# Nanobody designs against a DUF2442 domain-containing protein

The target is a DUF2442 domain-containing protein from Prolixibacteraceae.

Target sequence: MDTVLSAKNRAKKRKDNSENKVEKKTIKVENARYVDGYKIEIEFNDHSFKTIDFGIFLTNRPHPQYNKYNDTELFKQFKIEDGNLVWGENWDLIFPVIQLYRGNINV

Starting nanobody, numbered sequentially: QVQLQESGGGLVQPGGSLRLSCAASGTGVNLLLLGWYRQAPGKERELVASINVKGKPYYAESVEGRFTISRDNVKNTLYLQMNSLKPEDTAMYYCRDWLTGSWGQGTQVTVSS

In silico complex, binder last:
Amino acid sequence: MDTVLSAKNRAKKRKDNSENKVEKKTIKVENARYVDGYKIEIEFNDHSFKTIDFGIFLTNRPHPQYNKYNDTELFKQFKIEDGNLVWGENWDLIFPVIQLYRGNINV
Amino acid sequence: QVQLQESGGGLVQPGGSLRLSCAASGTGVNLLLLGWYRQAPGKERELVASINVKGKPYYAESVEGRFTISRDNVKNTLYLQMNSLKPEDTAMYYCRDWLTGSWGQGTQVTVSS
């Protein structure tokens, strides 16, 4: 009885350690899909998903370098570059990936 | 937590130049959009210039052609080169990390003969 539990615990520990070593990578945006309004569903490189509503940010934190993205036709033209969700060729709008991952972009 | 420290302000004659610096430090610093703001006596704080992580600048109309914003991403330092200074440029100048909302303590620029 103790031997069976010990073997199970060793197998679980070995698997967890192997996964931890593989997963010691920086979190990155893998895919993104426009939903509606200012909502985008984001998949990260750990295969998790977050749907984020950028409308609150755009309303509360206006800035001349990205105010044009209040136009939803421009807002839809986001891209994924270097593991980041970006707007514009010069990254006029960009968020720290950790904030996207946590779903907390309204500071 | 981002800490911002401005320097380089001072007293200068009209037509003169100053270079402001803003050193950014802190854990988890993500300096994606940096800016210089100014506040003259009796006025609201206004955006003077900003620069994003790719080096794309924005200038307020009142300073375009006279001021140049730049950044050093290795040193996490923001600069404002101010040329052809006018008395109306007199203000307290602040550095801000826009996305975190952090402000520096400010550096005084006074343009007077």

All structures and binding outcomes here are computed, with none measured experimentally.

## Tyr58 to Pro

What happens when proline replaces this tyrosine in the nanobody's CDR2?

Result: The change is predicted to be severely damaging. The tyrosine rests against target Pro64 and Gln65, and without it no reliable complex is modelled. Proline probably covers too little surface and may distort the backbone.

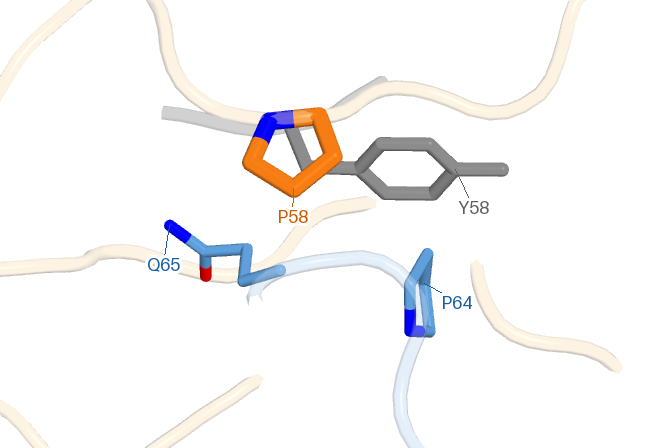
Tyr58 to Pro, overlaid on the parent's pose near Pro64 and Gln65, with the old side chain gray, the new orange and target residues blue. Dashes in these pictures mark polar contacts in a single prediction; a bond that most other predictions lack is treated as absent in the text.

## Asn30 to Gly and Asn52 to Pro

How do these CDR1 and CDR2 changes fare together?

Result: This design is expected to be a much weaker binder. In the parent, Asn30 touches target Pro96, and Asn52 hydrogen-bonds to the backbone of target Asn90 and Trp91. The new pose is uncertain, and neither change can be blamed individually.

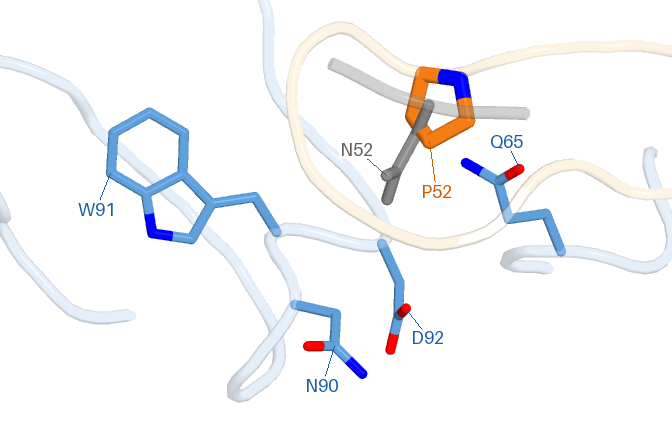
Asn52 to Pro, with target Gln65, Asn90, Trp91 and Asp92.

## Thr100 to Ile

What does a more hydrophobic residue do here in CDR3?

Result: Isoleucine is predicted to be advantageous, and this design becomes the parent. Threonine only grazes target Val107, whereas isoleucine packs against target Pro96, and binder Leu99 gains contact with target Ile94. The added nonpolar packing seems to outweigh binder Asn52's lost hydrogen bond to target Trp91.

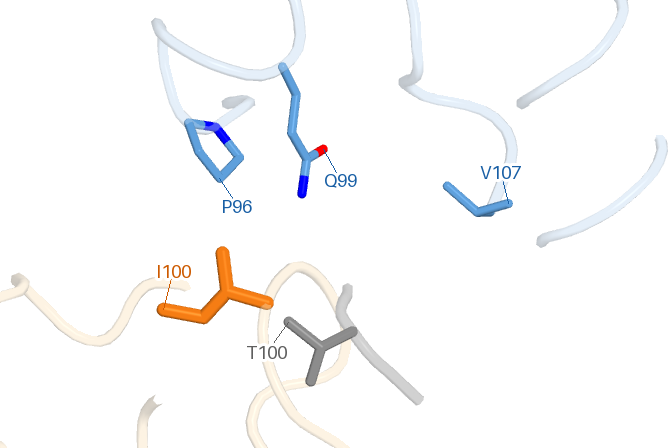
Thr100 to Ile, with target Pro96, Gln99 and Val107.

## Lys54 to Glu

What follows from reversing this CDR2 charge?

Result: A far weaker binder is expected. The lysine lies against target Asn90 and Trp91, while glutamate yields no dependable pose. It offers less nonpolar length and may be repelled by nearby target Glu89.

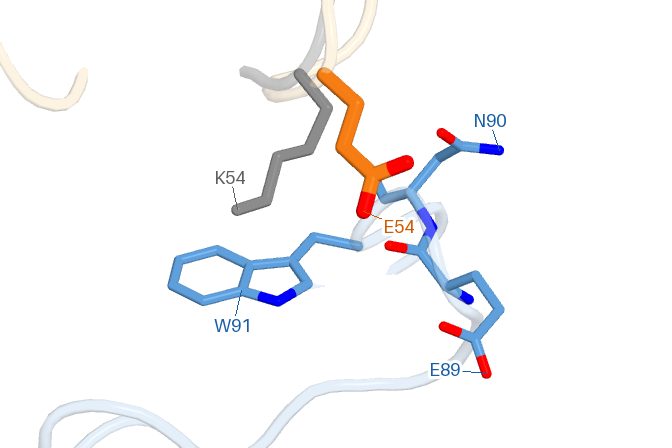
Lys54 to Glu, overlaid on the parent's pose near target Glu89, Asn90 and Trp91.

## Ser50 to Met and Leu99 to Asn

What if CDR2 gains bulk while CDR3 gains polarity?

Result: The pair is predicted to be highly damaging, leaving the complex uncertain. The parent's Ser50 hydrogen-bonds to target Gln65, and its Leu99 packs against target Phe57 and Ile94. Methionine lacks the hydroxyl and asparagine suits nonpolar neighbours poorly, so either could be responsible.

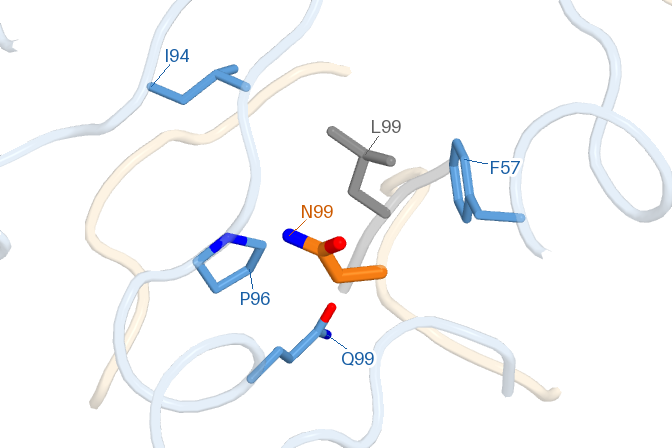
Leu99 to Asn, overlaid on the parent's pose near target Phe57, Ile94, Pro96 and Gln99.

## Lys56 to Gly

What comes of removing this CDR2 side chain?

Result: The design is expected to be a stronger binder and is carried forward. Glycine gives up lysine's contact with target Asn90 but keeps the backbone hydrogen bond to target Gln65. Binder Leu33 now packs against Gln65 and binder Asn52 against Asn90, suggesting that the loops settle more closely.

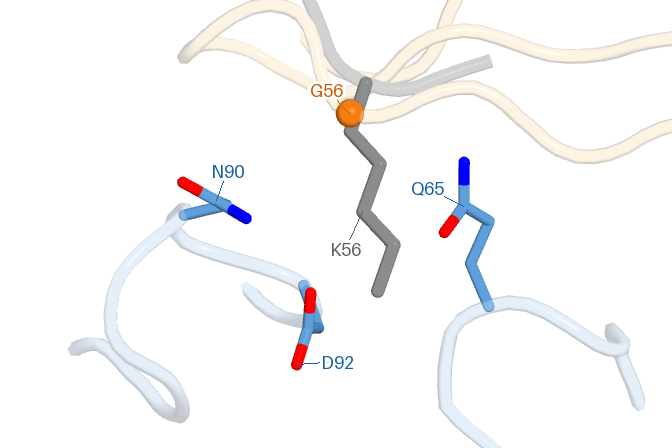
Lys56 to Gly, with target Gln65, Asn90 and Asp92.

## Tyr58 to Gln

How does a flexible, polar side chain fare here?

Result: Glutamine is predicted to be very damaging. No convincing pose emerges, probably because it lacks the broad, flat face that tyrosine presents to target Pro64 and Gln65.

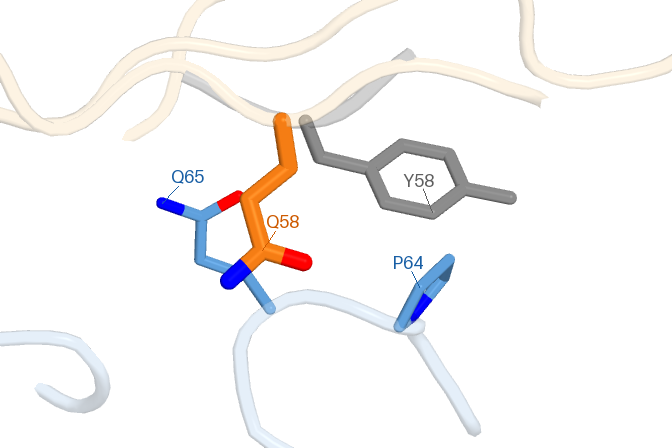
Tyr58 to Gln, with target Pro64 and Gln65.

## Leu32 to Ala and Tyr58 to Gly

What is the effect of shrinking a residue in both CDR1 and CDR2?

Result: A much weaker binder is expected, with no trustworthy pose. The changes remove side chains from two target patches, Ile94 with Pro96 and Pro64 with Gln65, so their separate costs are unknown.

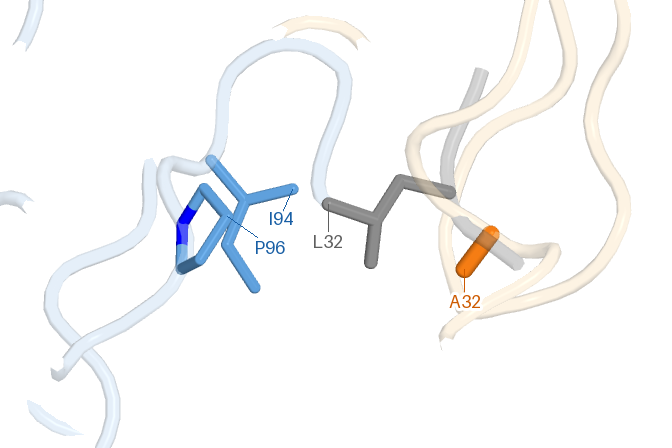
Leu32 to Ala, with target Ile94 and Pro96.

## Tyr58 to Phe

What happens when this ring loses its hydroxyl?

Result: The change is predicted to be tolerated, scarcely differing from the parent, which is retained. Phenylalanine keeps both contacts, with target Pro64 and Gln65, implying that the ring does the work.

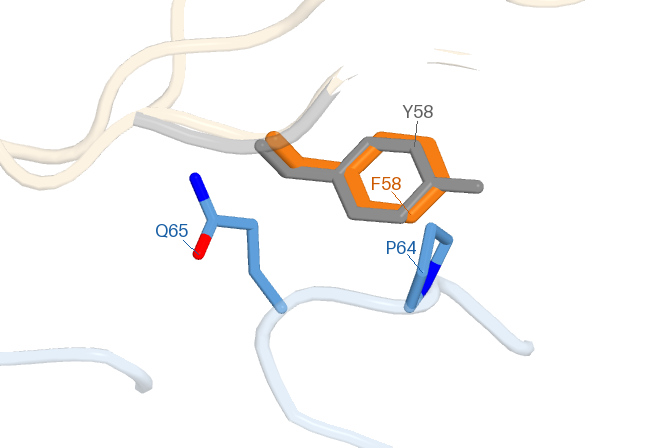
Tyr58 to Phe, with target Pro64 and Gln65.

## Asn52 to Ala and Tyr58 to Trp

How does CDR2 respond to one smaller and one larger residue?

Result: Together they are predicted to be advantageous, and both enter the parent. Alanine still touches target Asn90 but loses asparagine's hydrogen bonds to that residue and target Asp92. Tryptophan packs against target Pro64, no longer Gln65.

Binder Val53 also gains a backbone hydrogen bond with target Asn90, and binder Lys54 a salt bridge with target Glu81. These may explain the gain, though neither change can be credited alone.

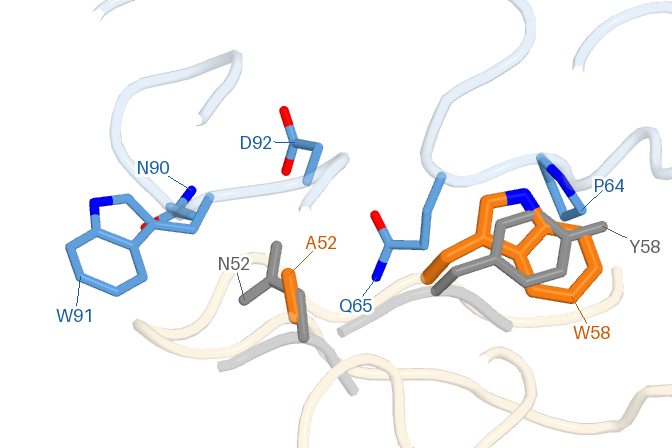
Asn52 to Ala and Tyr58 to Trp, with target Pro64, Gln65, Asn90, Trp91 and Asp92.

## Leu33 to Pro

What does proline do at this CDR1 position?

Result: It is predicted to be severely damaging. Leucine nestles against target His63, Gln65 and Tyr66, whereas proline touches target Ile94 instead. Binder Leu32 loses its packing and binder Lys54 its salt bridge, suggesting wider disruption.

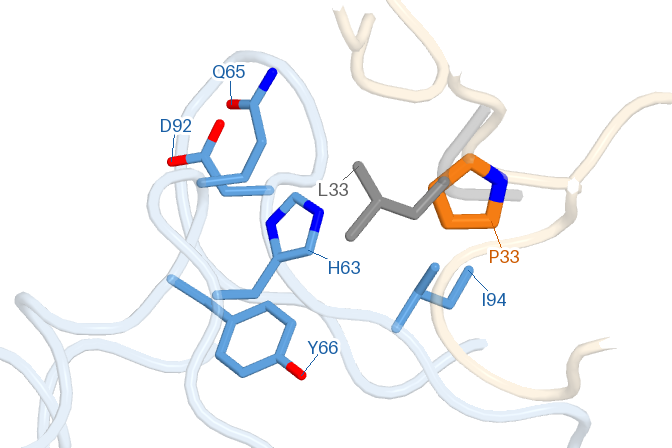
Leu33 to Pro, with target His63, Gln65, Tyr66, Asp92 and Ile94.

## Ile51 to Gly

How does glycine fare in place of this CDR2 isoleucine?

Result: This design is expected to be a far weaker binder, and its pose is unreliable. Isoleucine merely brushes target Gln65, so contacts do not explain the drop. It may support the nanobody's own fold.

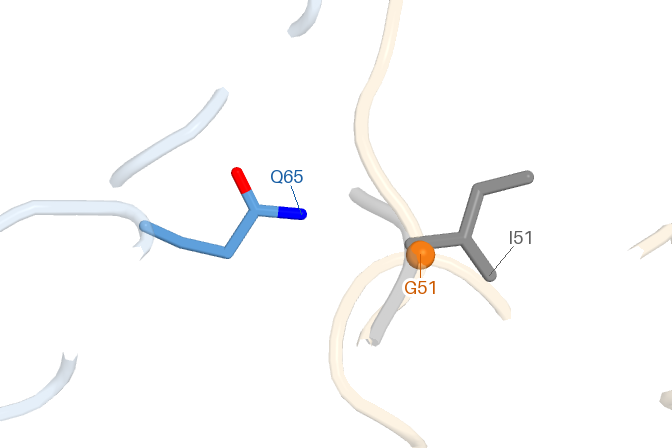
Ile51 to Gly, overlaid on the parent's pose near target Gln65.

## Leu33 to Val

What if this residue stays hydrophobic but gets shorter?

Result: Valine is predicted to be highly damaging. It keeps target Gln65 but apparently cannot reach His63 or Tyr66. In the binder's CDR3, Leu99 shifts from target Ile94 to Pro96, and Ile100 loses its contact with that proline.

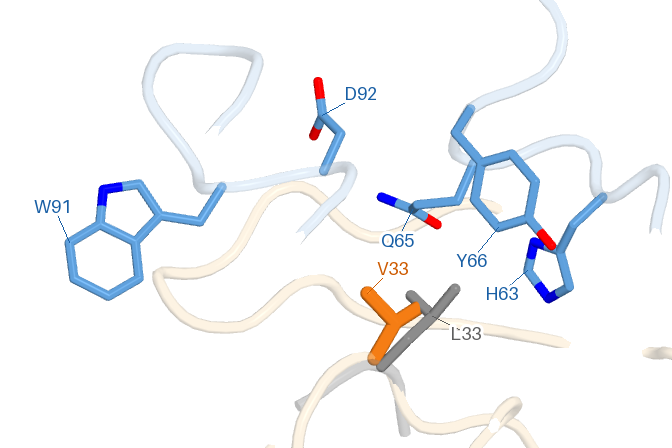
Leu33 to Val, with target His63, Gln65, Tyr66, Trp91 and Asp92.

## Ser50 to Asn

What happens with a different polar residue here in CDR2?

Result: A much weaker binder is expected, without a credible pose. Serine hydrogen-bonds to target Gln65. Asparagine can form such bonds too, but may be too large for this spot.

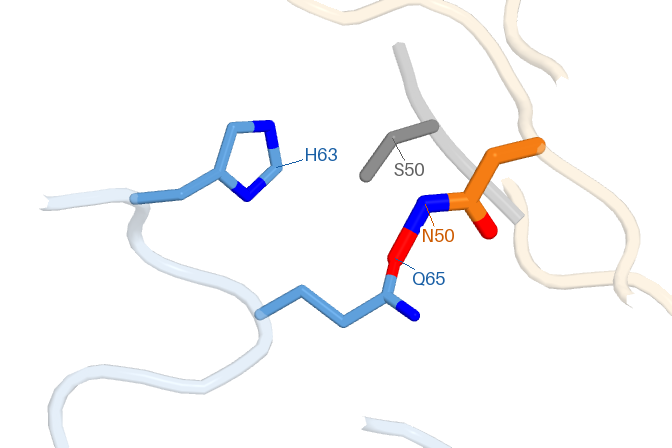
Ser50 to Asn, with target His63 and Gln65.

## Gly56 to Tyr

What does an aromatic ring do at this CDR2 position?

Result: The change is predicted to be damaging. Tyrosine keeps the backbone bond to target Gln65 and adds packing against target Asn90, but binder Val53 loses its backbone bond to Asn90. As with lysine, bulk here may hinder the loop's fit.

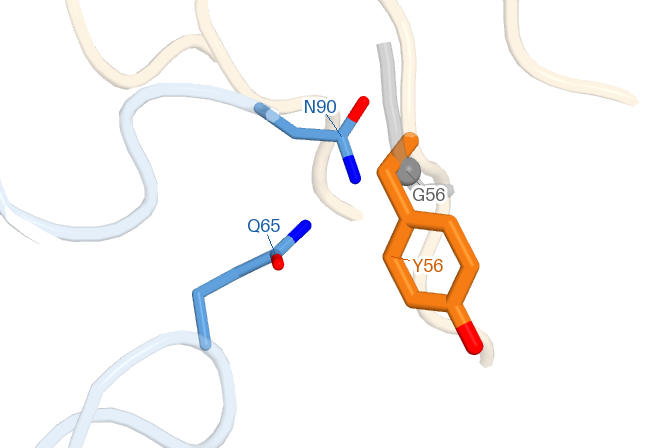
Gly56 to Tyr, with target Gln65 and Asn90.

## Leu33 to Phe

How does a larger hydrophobic residue fare here?

Result: The design is expected to be a far weaker binder. Phenylalanine keeps target Tyr66 and reaches Leu93 but loses His63 and Gln65. Binder Leu47 and Trp98 lose packing against target His63 and Tyr66 respectively, suggesting that the ring crowds this patch.

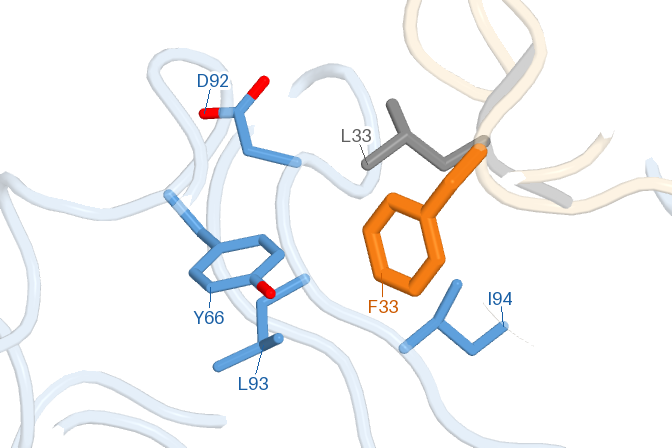
Leu33 to Phe, with the parent overlaid on the new pose near target Tyr66, Asp92, Leu93 and Ile94.

## Leu32 to Val

What follows from shortening this CDR1 leucine?

Result: Valine is predicted to be damaging. It holds target Ile94 but loses Pro96, while binder Leu99 loses contact with Ile94. Leucine's extra reach probably keeps this nonpolar cluster together.

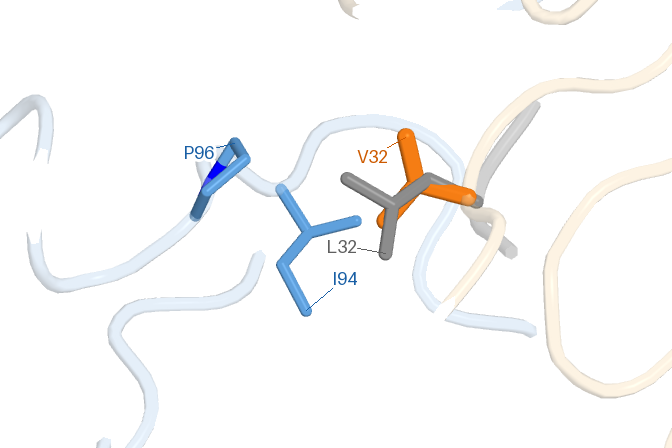
Leu32 to Val, with target Ile94 and Pro96.

## What the predictions favor

The best design combines Asn52 to Ala, Lys56 to Gly, Tyr58 to Trp and Thr100 to Ile. It has a confidently modelled interface and is expected to be a much stronger binder than the starting nanobody.

Final sequence: QVQLQESGGGLVQPGGSLRLSCAASGTGVNLLLLGWYRQAPGKERELVASIAVKGGPWYAESVEGRFTISRDNVKNTLYLQMNSLKPEDTAMYYCRDWLIGSWGQGTQVTVSS

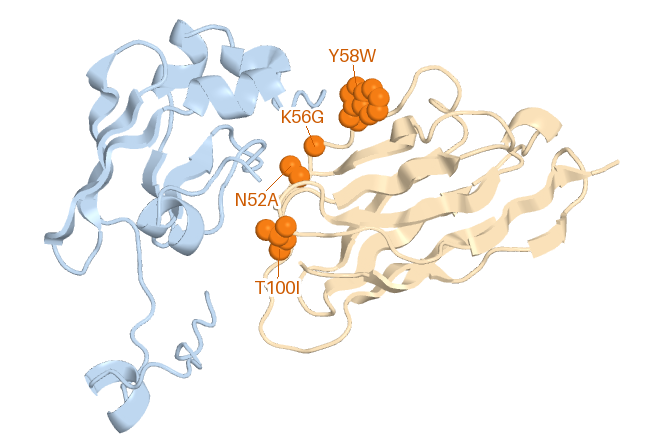
The final complex, with the target pale blue, the binder pale orange and changed side chains as orange spheres.

The predictions favor closely fitted hydrophobic side chains on two target patches. Binder Leu32, Leu99 and Ile100 cover the one formed by Phe57, Ile94 and Pro96. Binder Leu33, Leu47, Trp98 and an aromatic ring at position 58 cover the loop from His63 to Tyr66, although Leu47 and Trp98 are never varied.

In the binder's CDR2, they favor a small hydroxyl at 50 for target Gln65, isoleucine at 51, lysine at 54 for target Glu81 and glycine at 56. Alanine at 52 is supported only alongside tryptophan at 58.

They disfavor shortening binder Leu32, reshaping Leu33, enlarging Ser50, or removing the side chain at 51 or the ring at 58. Negative charge at binder position 54 and bulk at 56 are also expected to weaken binding.